User: The target is a SLAP domain-containing protein from Bacilli: MTQTLQFEAAWDKTIANKDREKIKQEFIRVKENLSKEEKIQFTTLGHAINHKGELLVTVLVHNTSNSDFTFHHDTIQYHANGELIAGHIFTIPRLVIEKETSIPWTFIFPKQQILKKEIPSNGVILINKTSISGGFPSSTTDR

The starting design is an antibody Fv: VH: QVQLVQSGAEVKKPGSSVKVSCKASGGTFDIEAVSWVRQAPGQGLEWMGSIVPKYGDTNYAQKFQGRVTITADESTSTAYMELSSLRSEDTAVYYCARLLPFALDHWGQGTLVTVSS VL: DIQMTQSPSSVSASVGDRVTITCRASQGVRSFLNWYQQKPGKAPKLLIYAAKNLQSGVPSRFSGSGSGTDFTLTISSLQPEDFATYYCQQYYYSITFGQGTKVEIK

Predicted starting complex, target first:
């Protein structure tokens, strides 16, 4: 397993040392148990509501594949206790997650796309598989 | 509160193109995806593709890749679907619908496109 | 692509009957499955999203269940306005619809 931890440039400049250390510890804890079947996986680090009523969900994003990943028309959902809490379609061109790399990121769900009033802290992020490399190429390799 | 209003019915000849419009109101057009779904007479629903207007990124069903072009104009809150190289089997009602990340929750009234020689 | 197969293709039922419609995905789609109602000449209407959640304004006689590959829409006591065609739709691998189930008056 050659999974490495990286920080996006703006995160790297602004994150407090104690938060950086917590993220490193969480990465070490989970890296050996990441699925080989799922190319993109998430570890929830926390959530918050901002002053605009938006839901911020902070995760480690794990790219366990052999190719770079960028979010492009990808549906991201926050689920807790068997319920869908929030969802949004993300395109994040500035975030390129290199092959075999984990990176922390915060997904911001617009207030209008939060479906539940109560937001449990034990939630998970799921990604639909409409496309890993974008929606327009139809792959002949069905994996 | 959210409304999607589509352009009127069209009659087209084989080999031509059709462009259907979908004007949205009452929502946040730029961040809410718009999907296009068609239904041939007596048949089921068939998803064609979607766009997120703010980014202009599209996702097309494989069957329509190369023939369909979906665009959006944020200034008029209008999405467009253009289907080229029309054939008689493209005769259908074409719907636009708002795609929230979990569902198509609001639908336009539909646009009948008839392809006949 | 994921094939969505609905059963039955049609059902004849009386007002007050319990109606059950099933939807089977060719691959697991977790809970990323919706149900729509469509009446003749009208656009589809969302009934249930994410397998079991009722859309706002949908009567409680409608319910959804299932996960993975097998899903069920249930109408606990059929009403006159429920005679329509029902479609399931997955959104885990692109978007595909089931072929539809027509609920008709017996």
């Amino acid at each position: 397993m050659t999974q490495t931890l990286q920080f996006e440039a703006a995160w790297d400049k602004t994150i407090a040392n104690k938060d950086r250390e917590k993220i490193k510890q969480e990465f070490i804890r989970v890296k050996e148990n990441l699925s080989k079947e799922e190319k993109i996986q998430f570890t929830t680090l926390g959530h918050a509501i901002n002053h605009k009523g938006e839901l911020l969900v902070t995760v480690l994003v794990h790219n366990t594949s052999n190719s770079d990943f960028t979010f492009h028309h990808d549906t991201i959902q926050y689920h807790a206790n068997g319920e869908l809490i929030a969802g949004h379609i993300f395109t994040i061109p500035r975030l390129v997650i290199e092959k075999e790399t984990s990176i922390p990121w915060t997904f911001i769900f617009p207030k209008q796309q939060i479906l539940k009033k109560e937001i449990p802290s034990n939630g998970v992020i799921l990604i639909n598989k409409t496309s890993i490399s974008g929606g327009f190429p139809s792959s002949t390799t069905d994996r | 509160q959210v409304q999607l209003v589509q352009s009127g019915a069209e009659v087209k000849k084989p080999g031509s193109s059709v462009k259907v419009s979908c004007k949205a109101s009452g929502g946040t057009f730029d961040i809410e995806a718009v999907s296009w779904v068609r239904q041939a007479p007596g048949q089921g629903l068939e998803w064609m593709g979607s766009i997120v207007p703010k980014y202009g990124d599209t996702n097309y069903a494989q069957k329509f890749q190369g023939r369909v072009t979906i665009t959006a104009d944020e200034s008029t809150s209008t999405a467009y679907m253009e289907l080229s190289s029309l054939r008689s089997e493209d005769t259908a009602v074409y719907y636009c619908a708002r795609l929230l990340p979990f569902a198509l929750d609001h639908w336009g009234q539909g646009t009948l496109v008839t392809v006949s020689s | 692509d994921i094939q969505m197969t609905q059963s039955p293709s049609s059902v004849s039922a009386s007002v007050g009957d319990r109606v059950t419609i099933t939807c089977r995905a060719s691959q697991g789609v977790r809970s990323f499955l919706n149900w729509y109602q469509q009446k003749p000449g009208k656009a589809p209407k969302l009934l249930i999203y994410a397998a079991k959640n009722l859309q706002s304004g949908v009567p409680s006689r409608f319910s959804g269940s299932g996960s993975g590959t097998d899903f069920t829409l249930t109408i606990s006591s059929l009403q006159p306005e429920d005679f329509a065609t029902y479609y399931c739709q997955q959104y885990y691998y692109s978007i595909t619809f089931g072929q539809g189930t027509k609920v008709e008056i017996k």

How does it sit on the target?

Reply: Both the heavy chain (HC) and light chain (LC), numbered sequentially here, lie across the target's strands. Centrally, HC Pro101 rests against target Gly87, His88, Ile89 and Gln113, while HC Phe102 and LC Tyr49 cover target Leu84 and Leu115. CDR-H2 meets target His73 and Thr91, and CDR-L3 meets target Asn128 and Lys129. These structures are computed, so every binding effect is a prediction rather than a measurement.

User: Is the LC R30N mutant going to bind the target worse?

Reply: No, it is predicted to bind about equally. In CDR-L1, Arg30 forms a salt bridge with target Glu38 and leans on target Leu126. The shorter, neutral asparagine loses the bridge and only grazes the leucine, and CDR-L3 loses contacts with target Asn128. The bridge therefore seems dispensable. The starting design remains the template, the base for the next mutant.

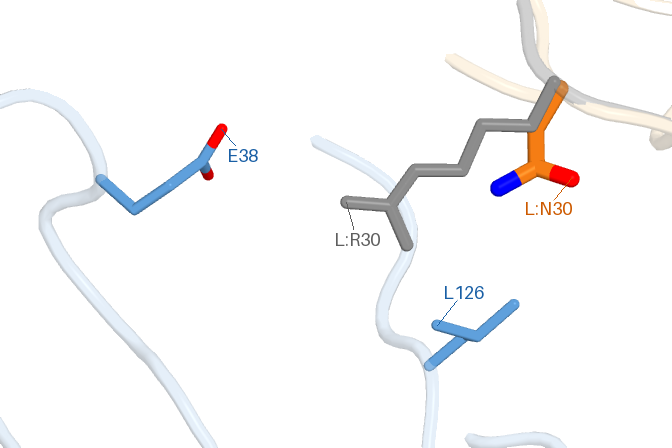
LC R30N near target Glu38 and Leu126, with the old side chain gray, the new one orange and target residues blue. Here and below, any dashes link polar atoms that lie close in one sampled model; a bond that most other predictions lack is treated as absent in the text.

User: Is HC P101Q a stronger binder than the template, or a weaker one?

Reply: A far weaker one, by prediction. Pro101 in CDR-H3 fits against the target's Gly87 to Ile89 stretch, and its backbone hydrogen-bonds to target Gln77. With glutamine, the antibody cannot be placed reliably. A compact ring that restrains the loop probably suits this spot better than a long polar chain.

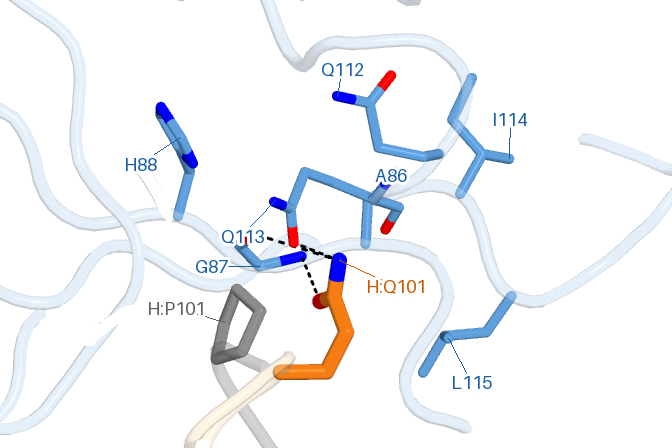
HC P101Q among target residues including Gly87, His88 and Gln113.

User: Classify HC T58A as affinity-enhancing, affinity-reducing or neutral.

Reply: Affinity-enhancing in the model, and it becomes the template. This CDR-H2 position is peripheral: threonine skims target His72, and alanine skims target Pro137. Nearby, HC Tyr55 gains contact with target Phe90, while HC Val52 and Asp57 lose contacts with target His73. The loop may settle differently, but these exchanges do not clearly explain the gain.

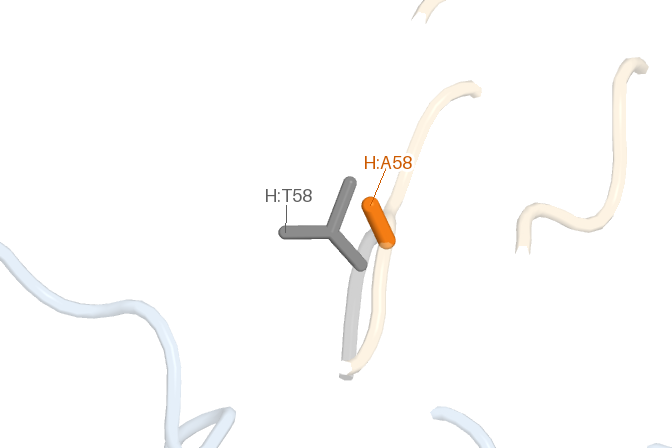
HC T58A, with no target residue close enough to be drawn.

User: Assess whether HC A58T, HC F102K and LC S94N together damage binding.

Reply: They do; predicted binding suffers greatly, and no dependable arrangement emerges. A58T undoes the previous gain, and LC Ser94 only brushes target Thr130. F102K is the likeliest culprit, since it replaces an aromatic ring against target Leu84 and Leu115 with a charged chain, but its effect is not isolated.

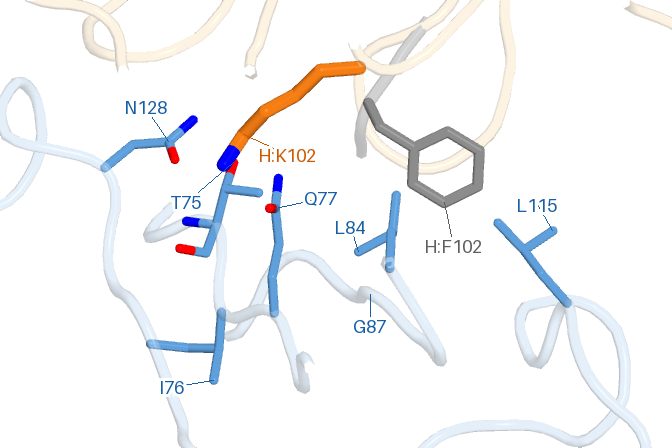
HC F102K laid onto the template's pose, near target residues including Leu84, Gly87 and Leu115.

User: Is binding preserved, improved or reduced following HC P101G with LC Y91V and S94D?

Reply: Sharply reduced in the prediction, leaving the binding geometry uncertain. In the template, HC Pro101 contacts target Gly87, His88 and Gln113, LC Tyr91 has a backbone hydrogen bond to target Asn128, and LC Ser94 hardly reaches the target. Glycine removes proline's contact surface and rigidity, a plausible cause given P101Q, though the LC mutations may contribute.

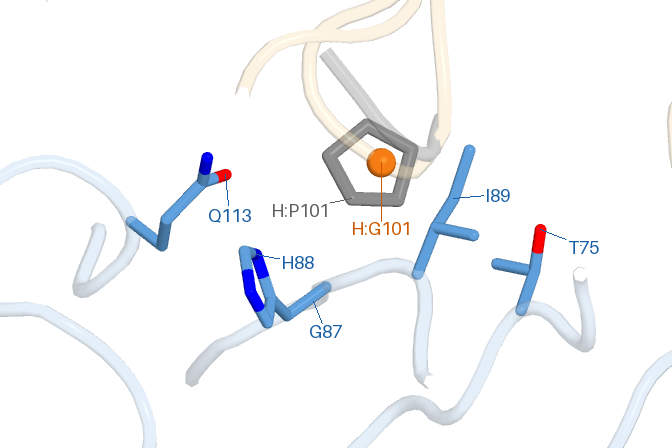
HC P101G near target Thr75, Gly87, His88, Ile89 and Gln113.

User: What's the binding outcome of HC L100T with LC Y91D and S94G?

Reply: A predicted improvement, and all three enter the template. LC Gly94 gains a backbone hydrogen bond to target Thr130, perhaps because glycine lets CDR-L3 bend more freely. LC Asp91 loses the backbone bond to target Asn128, and HC position 100 stays marginal. Meanwhile, HC Val52 returns to target His73 and HC Asp57 hydrogen-bonds to target His72 and His73, as CDR-H2 gives up contacts with target Ile89 and Phe90. No single mutation can take the credit.

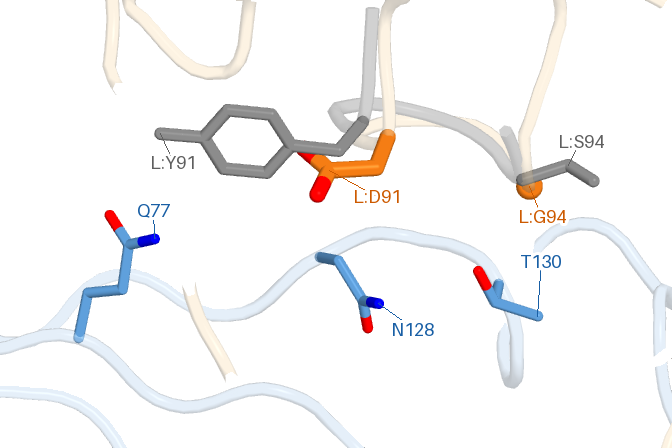
LC Y91D and S94G with target Gln77, Asn128 and Thr130.

User: Is LC S31V going to bind worse?

Reply: No, about equally in the model, so the template keeps serine. Either residue at this CDR-L1 position only grazes target His79, apparently leaving valine's hydrophobic surface little to work with.

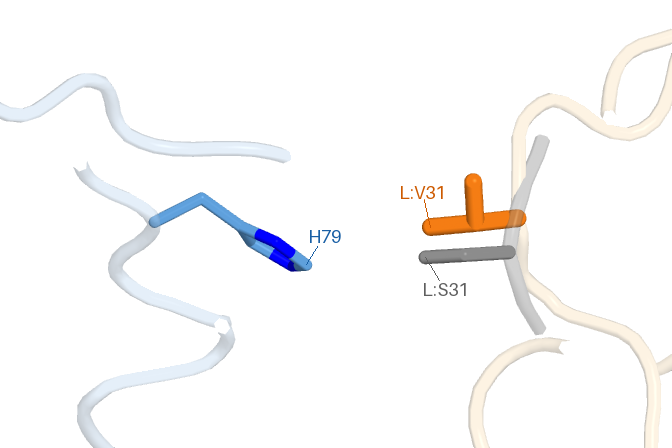
LC S31V beside target His79.

User: Which better describes LC Y49F, stronger than the template or weaker?

Reply: Neither; it is expected to bind equivalently. Both rings at this framework position cover target Leu84 and Leu115, suggesting that the hydroxyl adds little against these hydrophobic side chains. The template keeps tyrosine.

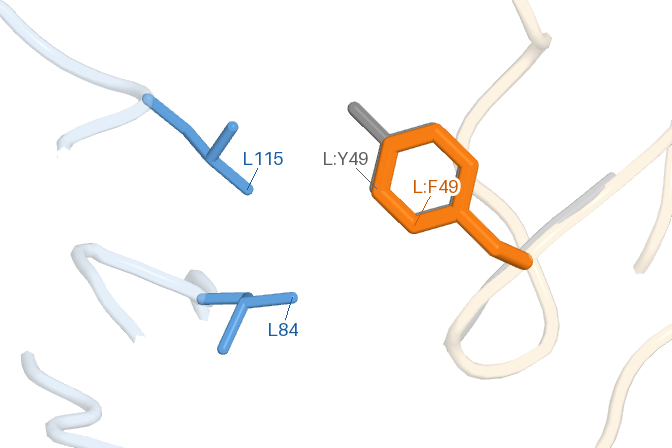
LC Y49F with target Leu84 and Leu115.

User: How would you classify the effect on affinity of LC F32I, Y49F and K52R together?

Reply: Affinity-reducing, as modelled. LC Phe32 lies against target Gln77 and Leu126, whereas isoleucine meets target His79 instead. LC Lys52 hydrogen-bonds to the backbone of target Gly82 and forms a salt bridge with target Glu83; arginine keeps the charge but makes neither interaction. LC Phe49 retains target Leu115, while target Leu84 passes to LC Ala50. Since Y49F alone is neutral, F32I and K52R are the likelier causes, though their effects cannot be separated.

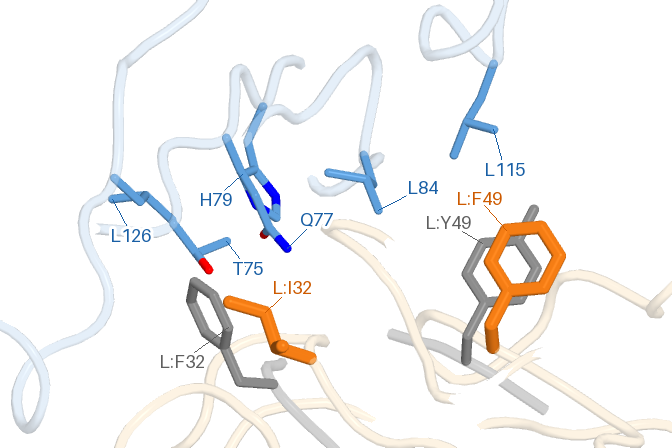
LC F32I and Y49F among target residues including Gln77, His79, Leu84, Leu115 and Leu126.

User: Does combining HC A33Y, HC D57G and LC Y92R damage binding?

Reply: It does; computed binding suffers severely, with no trustworthy placement on the target. In the template, HC Asp57 engages target His72 and His73, and LC Tyr92 lies along target Asn128 and Lys129, pairing backbones with the latter. Glycine strips away a contacting side chain, arginine brings positive charge beside a lysine, and tyrosine adds bulk where HC Ala33 just reaches target Ile89. Any of these could be responsible.

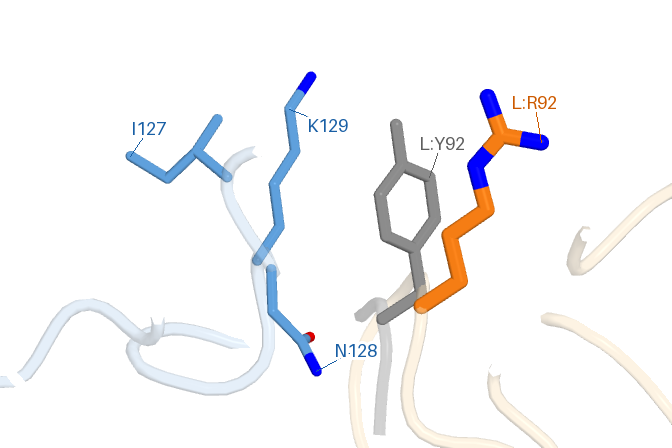
LC Y92R beside target Ile127, Asn128 and Lys129.

User: Following HC V52A, is binding preserved, improved or reduced?

Reply: Reduced, according to the prediction. Val52 in CDR-H2 presses against target His73, which alanine can scarcely reach. The branched side chain probably fills space beside the histidine ring that a lone methyl leaves empty.

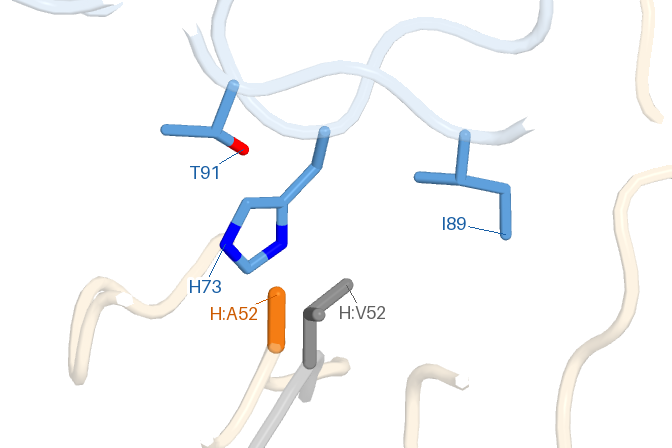
HC V52A with target His73, Ile89 and Thr91.

User: What's the outcome of HC Y55F?

Reply: A large predicted reduction. Tyr55 in CDR-H2 rests on target Thr91, and with phenylalanine the model finds no convincing complex. Only a hydroxyl is removed, so its polarity may matter, but it has no identified hydrogen bond to the target, and the contacts do not explain so large a loss.

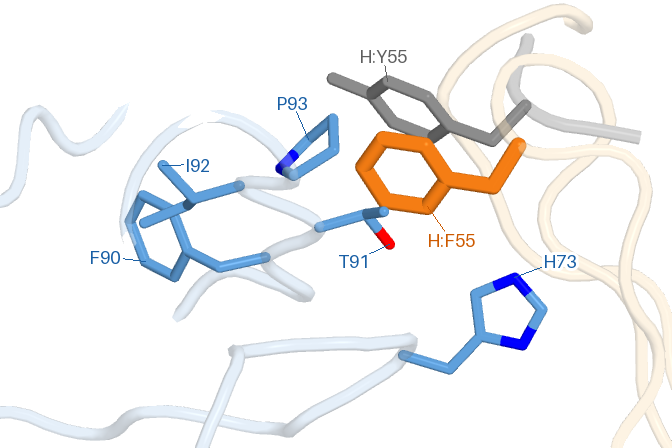
HC Y55F laid onto the template's pose, near target residues including Phe90, Thr91 and Pro93.

User: Is HC E32N going to bind the target worse?

Reply: No, it is predicted to bind far better, and it becomes the template. Glu32 in CDR-H1 only brushes target Gln113, whereas asparagine hydrogen-bonds to it, and neighbouring HC Ile31 now contacts the same glutamine. A shorter, neutral amide can both donate and accept hydrogen bonds, and may let the loop approach without the cost of burying a charge.

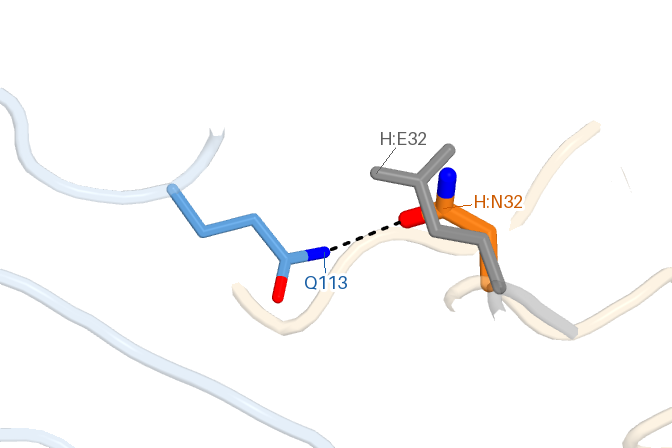
HC E32N beside target Gln113.

User: Is HC A33L stronger or weaker than this template?

Reply: Much weaker, in the model. Ala33 in CDR-H1 is in slight contact with target Ile89. Leucine makes fuller contact, but the antibody shifts and HC Ile31 loses its hold on target Gln113. The extra bulk seems to act as a wedge, gaining a local contact at the expense of the overall fit.

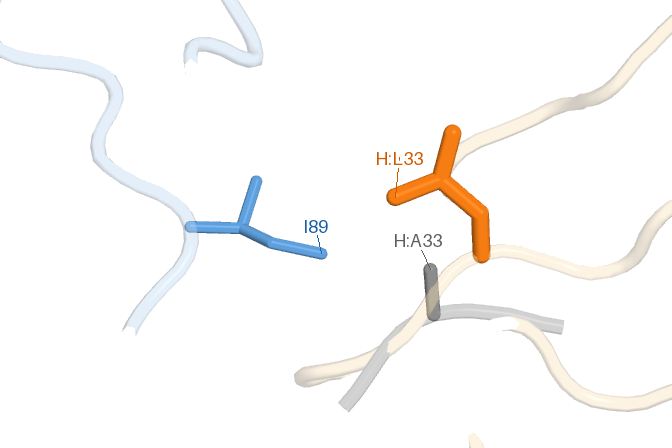
HC A33L beside target Ile89.

User: Classify LC F32Y as affinity-enhancing, affinity-reducing or neutral.

Reply: Strongly affinity-reducing, by prediction. Phe32 in CDR-L1 nestles among target Gln77, Leu126 and Asn128. With tyrosine the antibody moves, and the ring meets target Leu126 and Lys129. The original site may have no room for the hydroxyl.

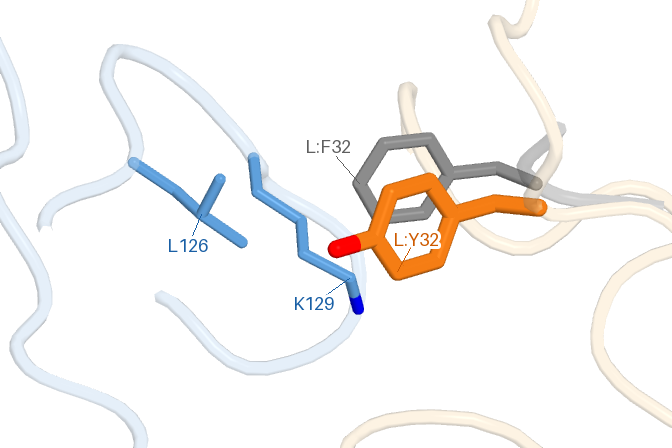
LC F32Y with the old binder laid onto the new pose, near target Leu126 and Lys129.

User: Which design is best overall?

Reply: The template carrying HC E32N, T58A and L100T with LC Y91D and S94G. It is predicted to bind far better than the start, and its interface is modelled with confidence.

Its sequence is: VH: QVQLVQSGAEVKKPGSSVKVSCKASGGTFDINAVSWVRQAPGQGLEWMGSIVPKYGDANYAQKFQGRVTITADESTSTAYMELSSLRSEDTAVYYCARLTPFALDHWGQGTLVTVSS VL: DIQMTQSPSSVSASVGDRVTITCRASQGVRSFLNWYQQKPGKAPKLLIYAAKNLQSGVPSRFSGSGSGTDFTLTISSLQPEDFATYYCQQDYYGITFGQGTKVEIK

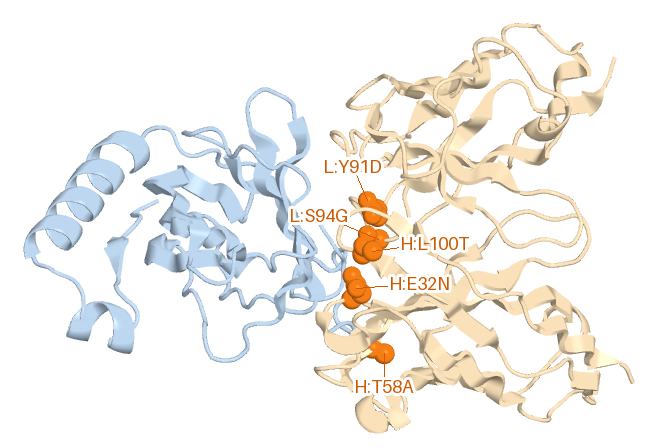
The whole final complex, with the target pale blue, the binder pale orange and side chains that differ from the start as orange spheres.

User: What does this target want from a binder?

Reply: The predictions favor a snug, largely hydrophobic centre: proline at HC 101 against target Gly87 to Ile89, aromatic rings at HC 102 and LC 49 over target Leu84 and Leu115, and phenylalanine at LC 32 beside target Leu126. Around it, they favor a short neutral amide at HC 32 for target Gln113, valine at HC 52 for target His73, and tyrosine at HC 55 for target Thr91. Alanine at HC 58 helps, as do HC Thr100, LC Asp91 and LC Gly94 as a set. HC Asp57, LC Lys52 and LC Tyr92 look worth keeping, although, like HC Phe102, they are only changed alongside other residues.

LC positions 30 and 31 appear more tolerant. The predictions argue against bulk at HC 33, replacing HC Pro101, shrinking HC Val52 and, less certainly, placing charge on the leucine patch. They also favor judging each aromatic hydroxyl by its site: optional at LC 49, retained at HC 55 and avoided at LC 32.